The target, a predicted sulfurylase small subunit from Bacillota: MDRLILQRVCELQAKGEPFALITILSTKGSTPRKAGAVMLMERIGRTVGTIGGGCGEAEVKQRALLAMDEQTSCIHRVNMVNDVAAEEGMVCGGSMEVFIQVFAGFPCQ

The starting antibody Fv: VH: EVQLVESGGGLVKPGGSLKLSCAASGFTFSDYSMSWVRQSPEKRLEWVATITRPALKKYYPDSVKGRFTISRDNAKNTLYLQMSSLRSDDTAIYYCTRINLDEIALDYWGQGTILTVSS VL: DIVVTQSPKFMSTSAGDRVSITCKARQDIDRFLNWYQQKPGQSPKLLIYRAYNRHTGVPDRFTGSGSGTDFTLTISSVQSEDVADYFCQQFYKRPLTFGAGTKLELK

The site centred on a helical stretch of the target, where hydrophobic L65 and L66 sat among polar E59, Q62, R63, D69 and E70. Loop residues such as R43 and Q71 and the strand residue H76 lay around it. Below, HC and LC mark the binder's heavy and light chains, each numbered sequentially rather than by an antibody scheme. All structures and outcomes were computed, and none was tested experimentally.

Round 1 tried HC L56T + HC Y59H + LC Y52T, a predicted downgrade to binding. HC L56 had rested against target Q71, HC Y59 had hydrogen-bonded to target D69, and LC Y52 had covered target N82 and V84. The smaller replacements may have fallen short, but the variant could not be placed reliably.

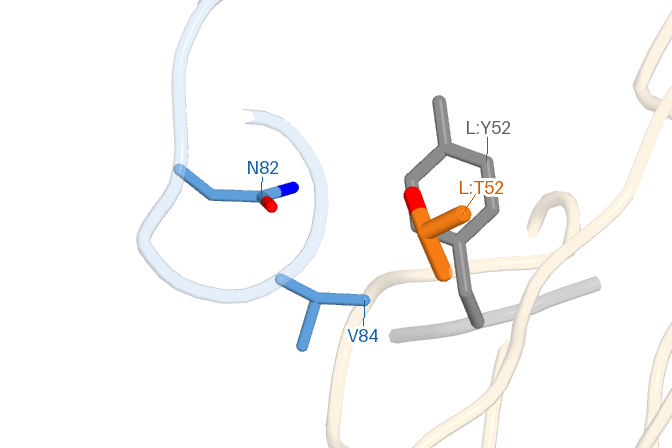
LC Y52T beside target N82 and V84, with the old side chain gray, the new one orange and the target blue. These views use one predicted model apiece and draw its polar contacts as dashes; some don't hold up in repeat predictions, and the text doesn't count them.

For HC R53A + HC K58A + LC D30Y in round 2, the computed verdict was detrimental, and the pose was uncertain. HC K58 and LC D30 had made little or no contact. HC R53, in CDR-H2, had touched target T72 and formed a salt bridge with target E70, which alanine cannot do.

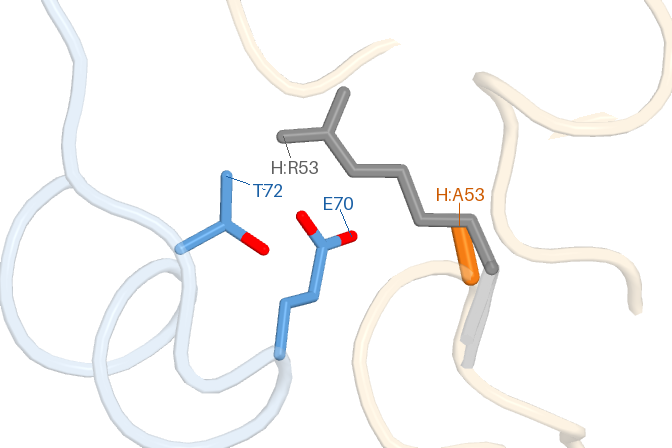
HC R53A overlaid on the earlier pose, with target E70 and T72.

The round 3 binder, bearing HC R53L + HC L101K + LC R50I, was predicted to underperform the starting design. No dependable pose emerged. The edits removed the arginines paired with target E70 and E59, and put a positive charge where HC L101 had nestled against target R63, L66 and E70. Any of these could have hurt.

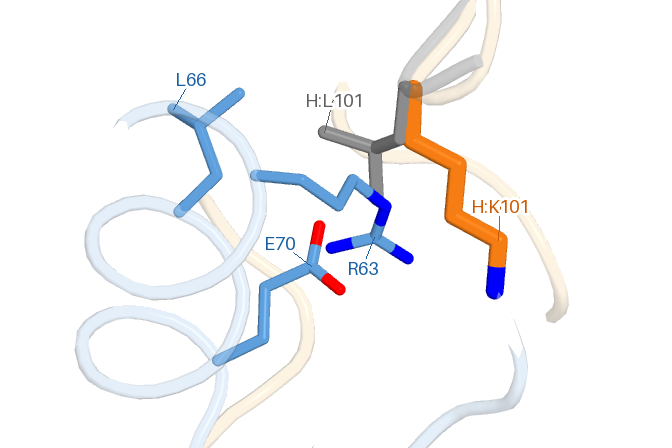
HC L101K overlaid on the earlier pose, with target R63, L66 and E70.

Round 4's LC D30S + LC R31N + LC Y92A variant was expected to bind less tightly than the starting design. The two CDR-L1 residues had only grazed the target near A58, and LC Y92 had bonded to target Q62 through its backbone, which alanine retains. These contacts did not explain the loss, and the new pose was unresolved.

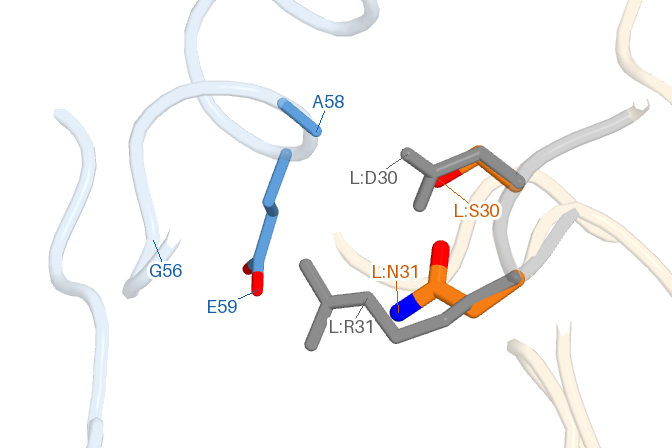
LC R31N + LC D30S overlaid on the earlier pose, with target G56, A58 and E59.

In round 5, HC R53Y + HC L101M + LC R50Q amounted to a modelled downgrade, without a trustworthy pose. Methionine kept HC 101 hydrophobic, and tyrosine and glutamine can donate hydrogen bonds. Neither, however, supplies the charge that had complemented target E70 and E59, a plausible cause.

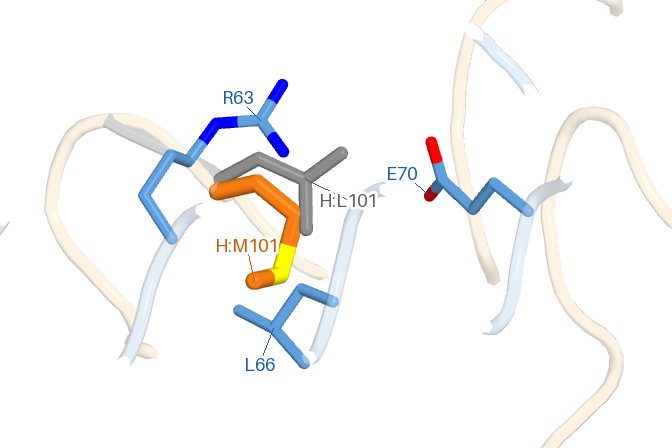
HC L101M overlaid on the earlier pose, with target R63, L66 and E70.

Round 6 brought HC Y59N + HC L101W + HC I104K, and the prediction was strongly detrimental. In CDR-H3, HC L101 and HC I104 had both leaned on target L66. A bulky ring and a charge probably suited that patch poorly, while asparagine shortened the reach toward target D69. The model settled on no clear arrangement.

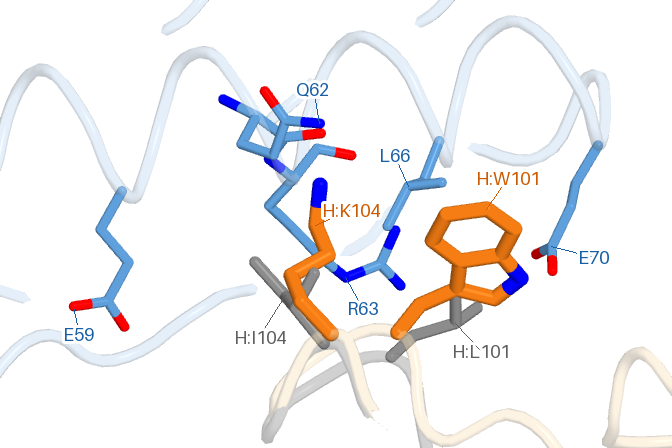
HC L101W + HC I104K overlaid on the earlier pose, with target E59, Q62, R63, L66 and E70.

With HC K57Y + HC I104F + HC D107E, the round 7 binder outperformed the starting design in the prediction. HC K57 had just brushed target D69, whereas tyrosine lay against D69 and Q71 and hydrogen-bonded to Q71. HC F104 kept isoleucine's contacts with target Q62 and L66 and added E59 and R63. LC F91 also reached target L66, while HC 107 stayed out of contact. Broader coverage by the two rings likely helped, though neither was tested alone. All three edits were carried forward.

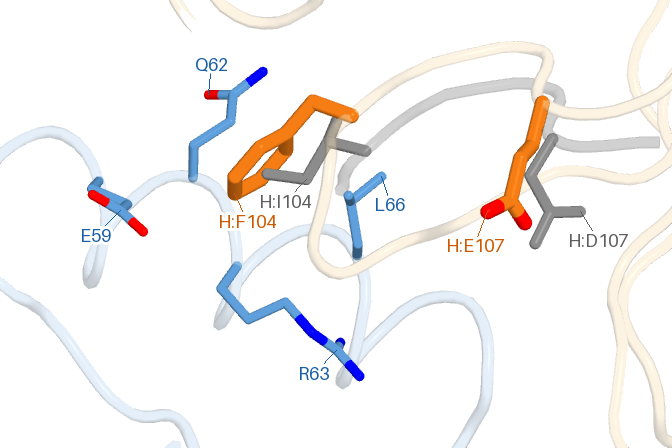
HC I104F + HC D107E, with target E59, Q62, R63 and L66.

The HC D102I + HC F104M variant of round 8 was predicted to bind far more weakly than the best design so far. HC D102 had been making a salt bridge with target R63 and a hydrogen bond to target H76, both impossible for an isoleucine side chain. Methionine also gave up the flat ring lying across the helix. No reliable pose was found.

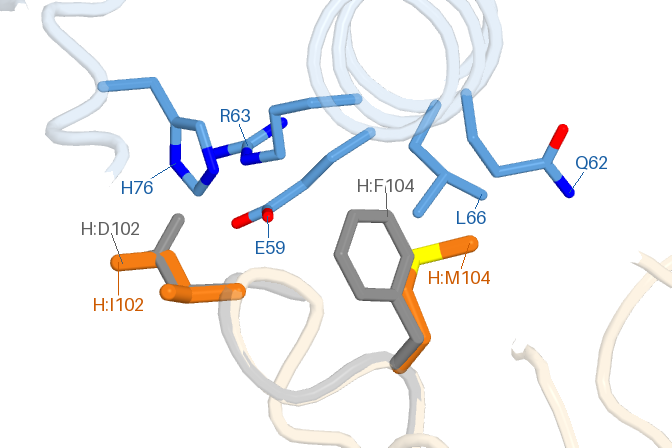
HC F104M + HC D102I overlaid on the earlier pose, with target E59, Q62, R63, L66 and H76.

Round 9 combined HC R53Y + LC D30I + LC Y52L, a large predicted downgrade that left the pose in doubt. The salt bridge to target E70 was again impossible, and the ring over target N82 and V84 was gone. Every replacement of HC R53 had accompanied a loss, though always alongside other edits.

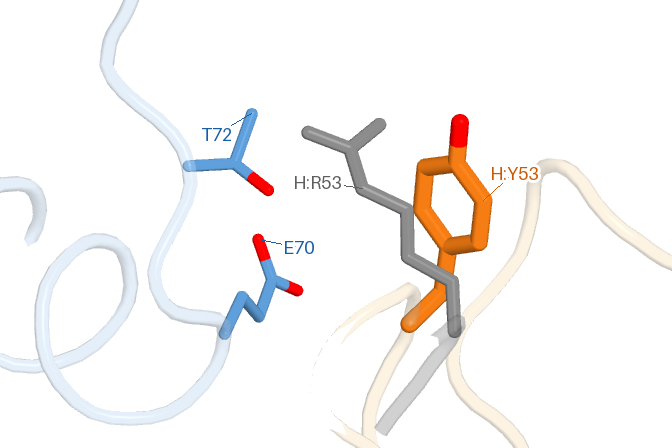
HC R53Y, with target E70 and T72.

For round 10, HC P54K + LC K93G, the computed verdict was beneficial. The proline had hardly reached target E70, but lysine hydrogen-bonded to the backbone of target Q71. HC Y57 traded its Q71 contacts for packing against target R43, and LC F91 left target L66. LC 93 made no steady contact either way. The new bond may explain the gain, although glycine's flexibility could have contributed. Both edits were kept.

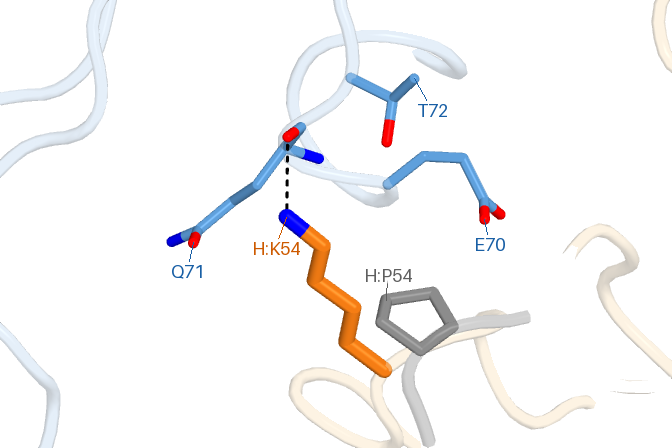
HC P54K, with target E70, Q71 and T72.

Carrying HC L101Y + LC R31I, the round 11 binder fell far behind the best design so far in modelled binding. LC R31 had only skimmed target N82 and D83, so suspicion fell on the larger, more polar tyrosine in leucine's place against target R63, L66 and E70. The pose was too uncertain to confirm this.

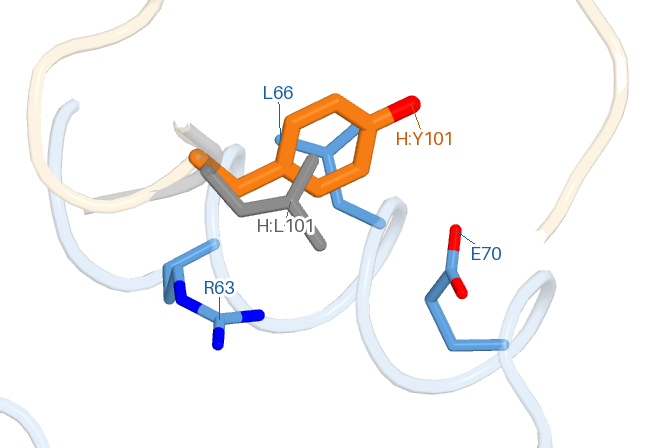
HC L101Y overlaid on the earlier pose, with target R63, L66 and E70.

Round 12's LC P95Y variant was expected to bind more tightly than the best design so far. Neither residue touched the target steadily, so the effect was presumably indirect. The backbone hydrogen bond to target Q62 moved from LC Y92 to LC G93, suggesting that CDR-L3 resettled without its proline. The edit was kept, even though LC R94 now sat near the like charge of target R43.

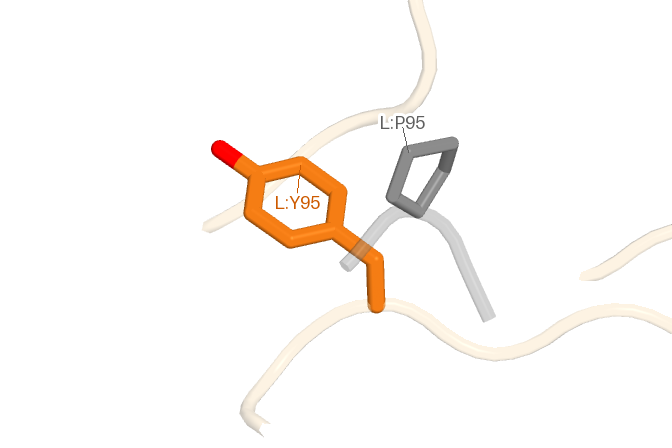
LC P95Y, with no target residue close enough to be drawn.

In round 13, HC Y57Q + HC D102K counted as a predicted downgrade. Glutamine still touched target D69 but lost tyrosine's packing and hydrogen bond with target R43. Lysine gave up aspartate's bonds to target R63 and H76, plausibly because a positive charge suits that spot poorly. The bond from HC K54 to target Q71 also disappeared.

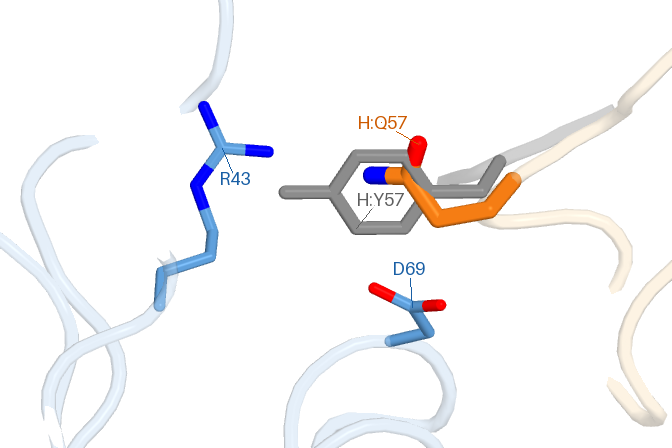
HC Y57Q, with target R43 and D69.

Round 14 tested HC K54Y + HC Y57H, and the computed effect was inconsequential. Histidine preserved the hydrogen bond to target R43 and the contact with D69. HC Y54 only grazed the target and lost the bond to Q71, suggesting that this bond was dispensable. The edits were not adopted.

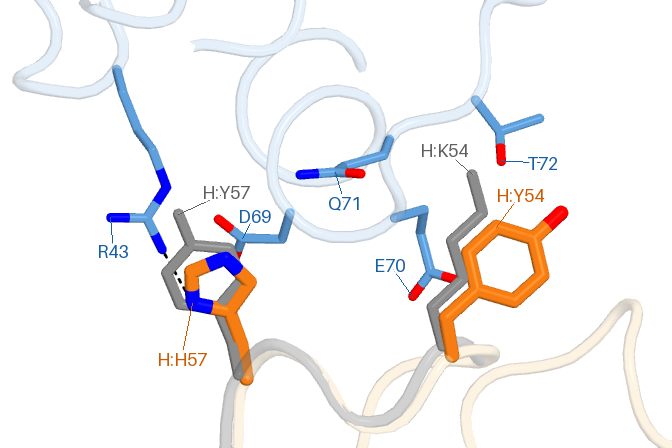
HC Y57H + HC K54Y, with target R43, D69, E70, Q71 and T72.

The binder with HC D102H + LC R50Y, in round 15, was predicted to trail the best design so far. Histidine scarcely met target R63 and H76, and tyrosine lay against target E59 without a salt bridge. HC R53 also lost its bridge to target E70. New hydrogen bonds to target T72 and R43 apparently could not offset three missing charge pairs.

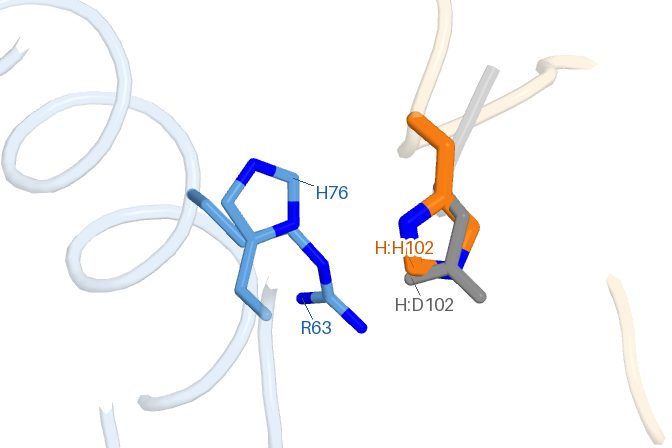
HC D102H, with target R63 and H76.

Round 16's HC T52D + HC Y57V variant was expected to bind less well than the best design so far. Aspartate replaced a neutral contact with a negative charge beside target E70, and E70 lost its hydrogen bonds to HC S33 and the HC R53 backbone. Valine kept target D69 but lost R43. Repulsion and shorter reach may both have mattered.

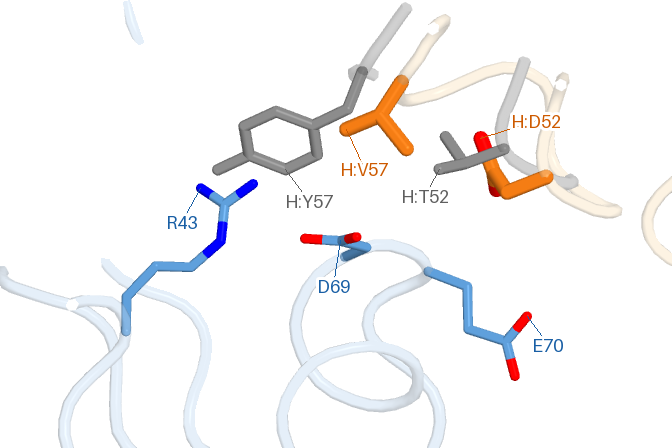
HC Y57V + HC T52D, with target R43, D69 and E70.

HC L101I + LC R94E, in round 17, was a large downgrade to predicted binding. Isoleucine kept leucine's partners. Glutamate formed a salt bridge with target R43 and touched L65, but faced the like charge of target D69, arginine's former partner. HC Y57 and HC Y59 both lost hydrogen bonds to target R43. The charge reversal seemed the likelier cause, though it was not isolated.

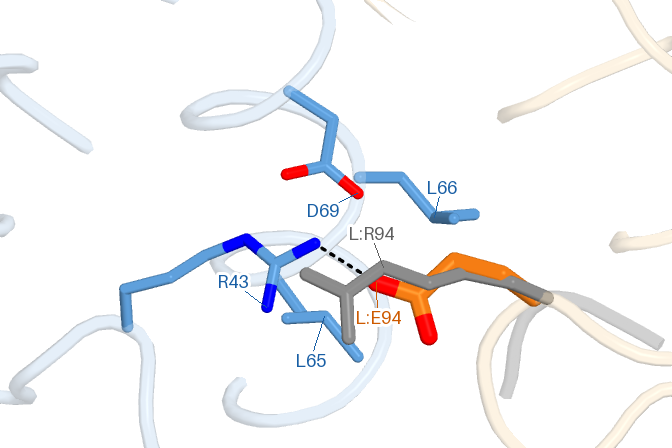
LC R94E, with target R43, L65, L66 and D69.

The best design overall came from round 12 and carried HC P54K + HC K57Y + HC I104F + HC D107E + LC K93G + LC P95Y. It had a confidently modelled interface and was predicted to bind far better than the start.

Its sequence: VH: EVQLVESGGGLVKPGGSLKLSCAASGFTFSDYSMSWVRQSPEKRLEWVATITRKALYKYYPDSVKGRFTISRDNAKNTLYLQMSSLRSDDTAIYYCTRINLDEFALEYWGQGTILTVSS VL: DIVVTQSPKFMSTSAGDRVSITCKARQDIDRFLNWYQQKPGQSPKLLIYRAYNRHTGVPDRFTGSGSGTDFTLTISSVQSEDVADYFCQQFYGRYLTFGAGTKLELK

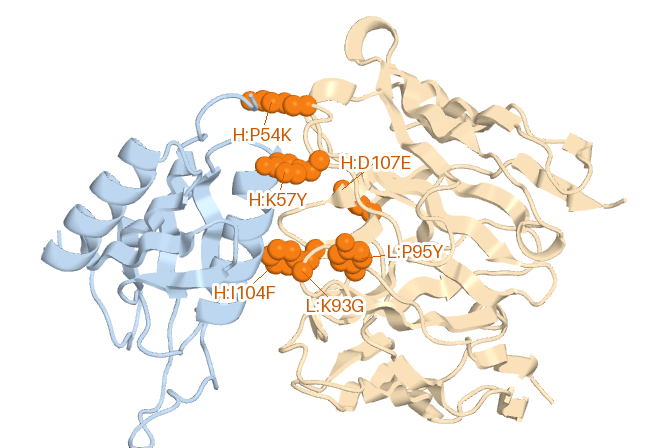
The final complex, with the target pale blue, the binder pale orange and the changed side chains as orange spheres.

Since most edits came in groups, the lessons rest largely on patterns. The predictions favored hydrophobic cover for the helix around target L66, with leucine at HC 101 and phenylalanine at HC 104. Around it they favored matched charges: arginines at HC 53, LC 50 and LC 94 for target E70, E59 and D69, and aspartate at HC 102 for target R63 and H76.

They also favored hydrogen-bonding rings near target R43 and D69, with tyrosine at HC 59 and tyrosine or histidine at HC 57. In CDR-L3, whose backbone met target Q62, tyrosine was preferred to proline at LC 95. They disfavored removing the salt bridges, placing acids beside target D69 or E70, and putting lysine or a large ring at HC 101.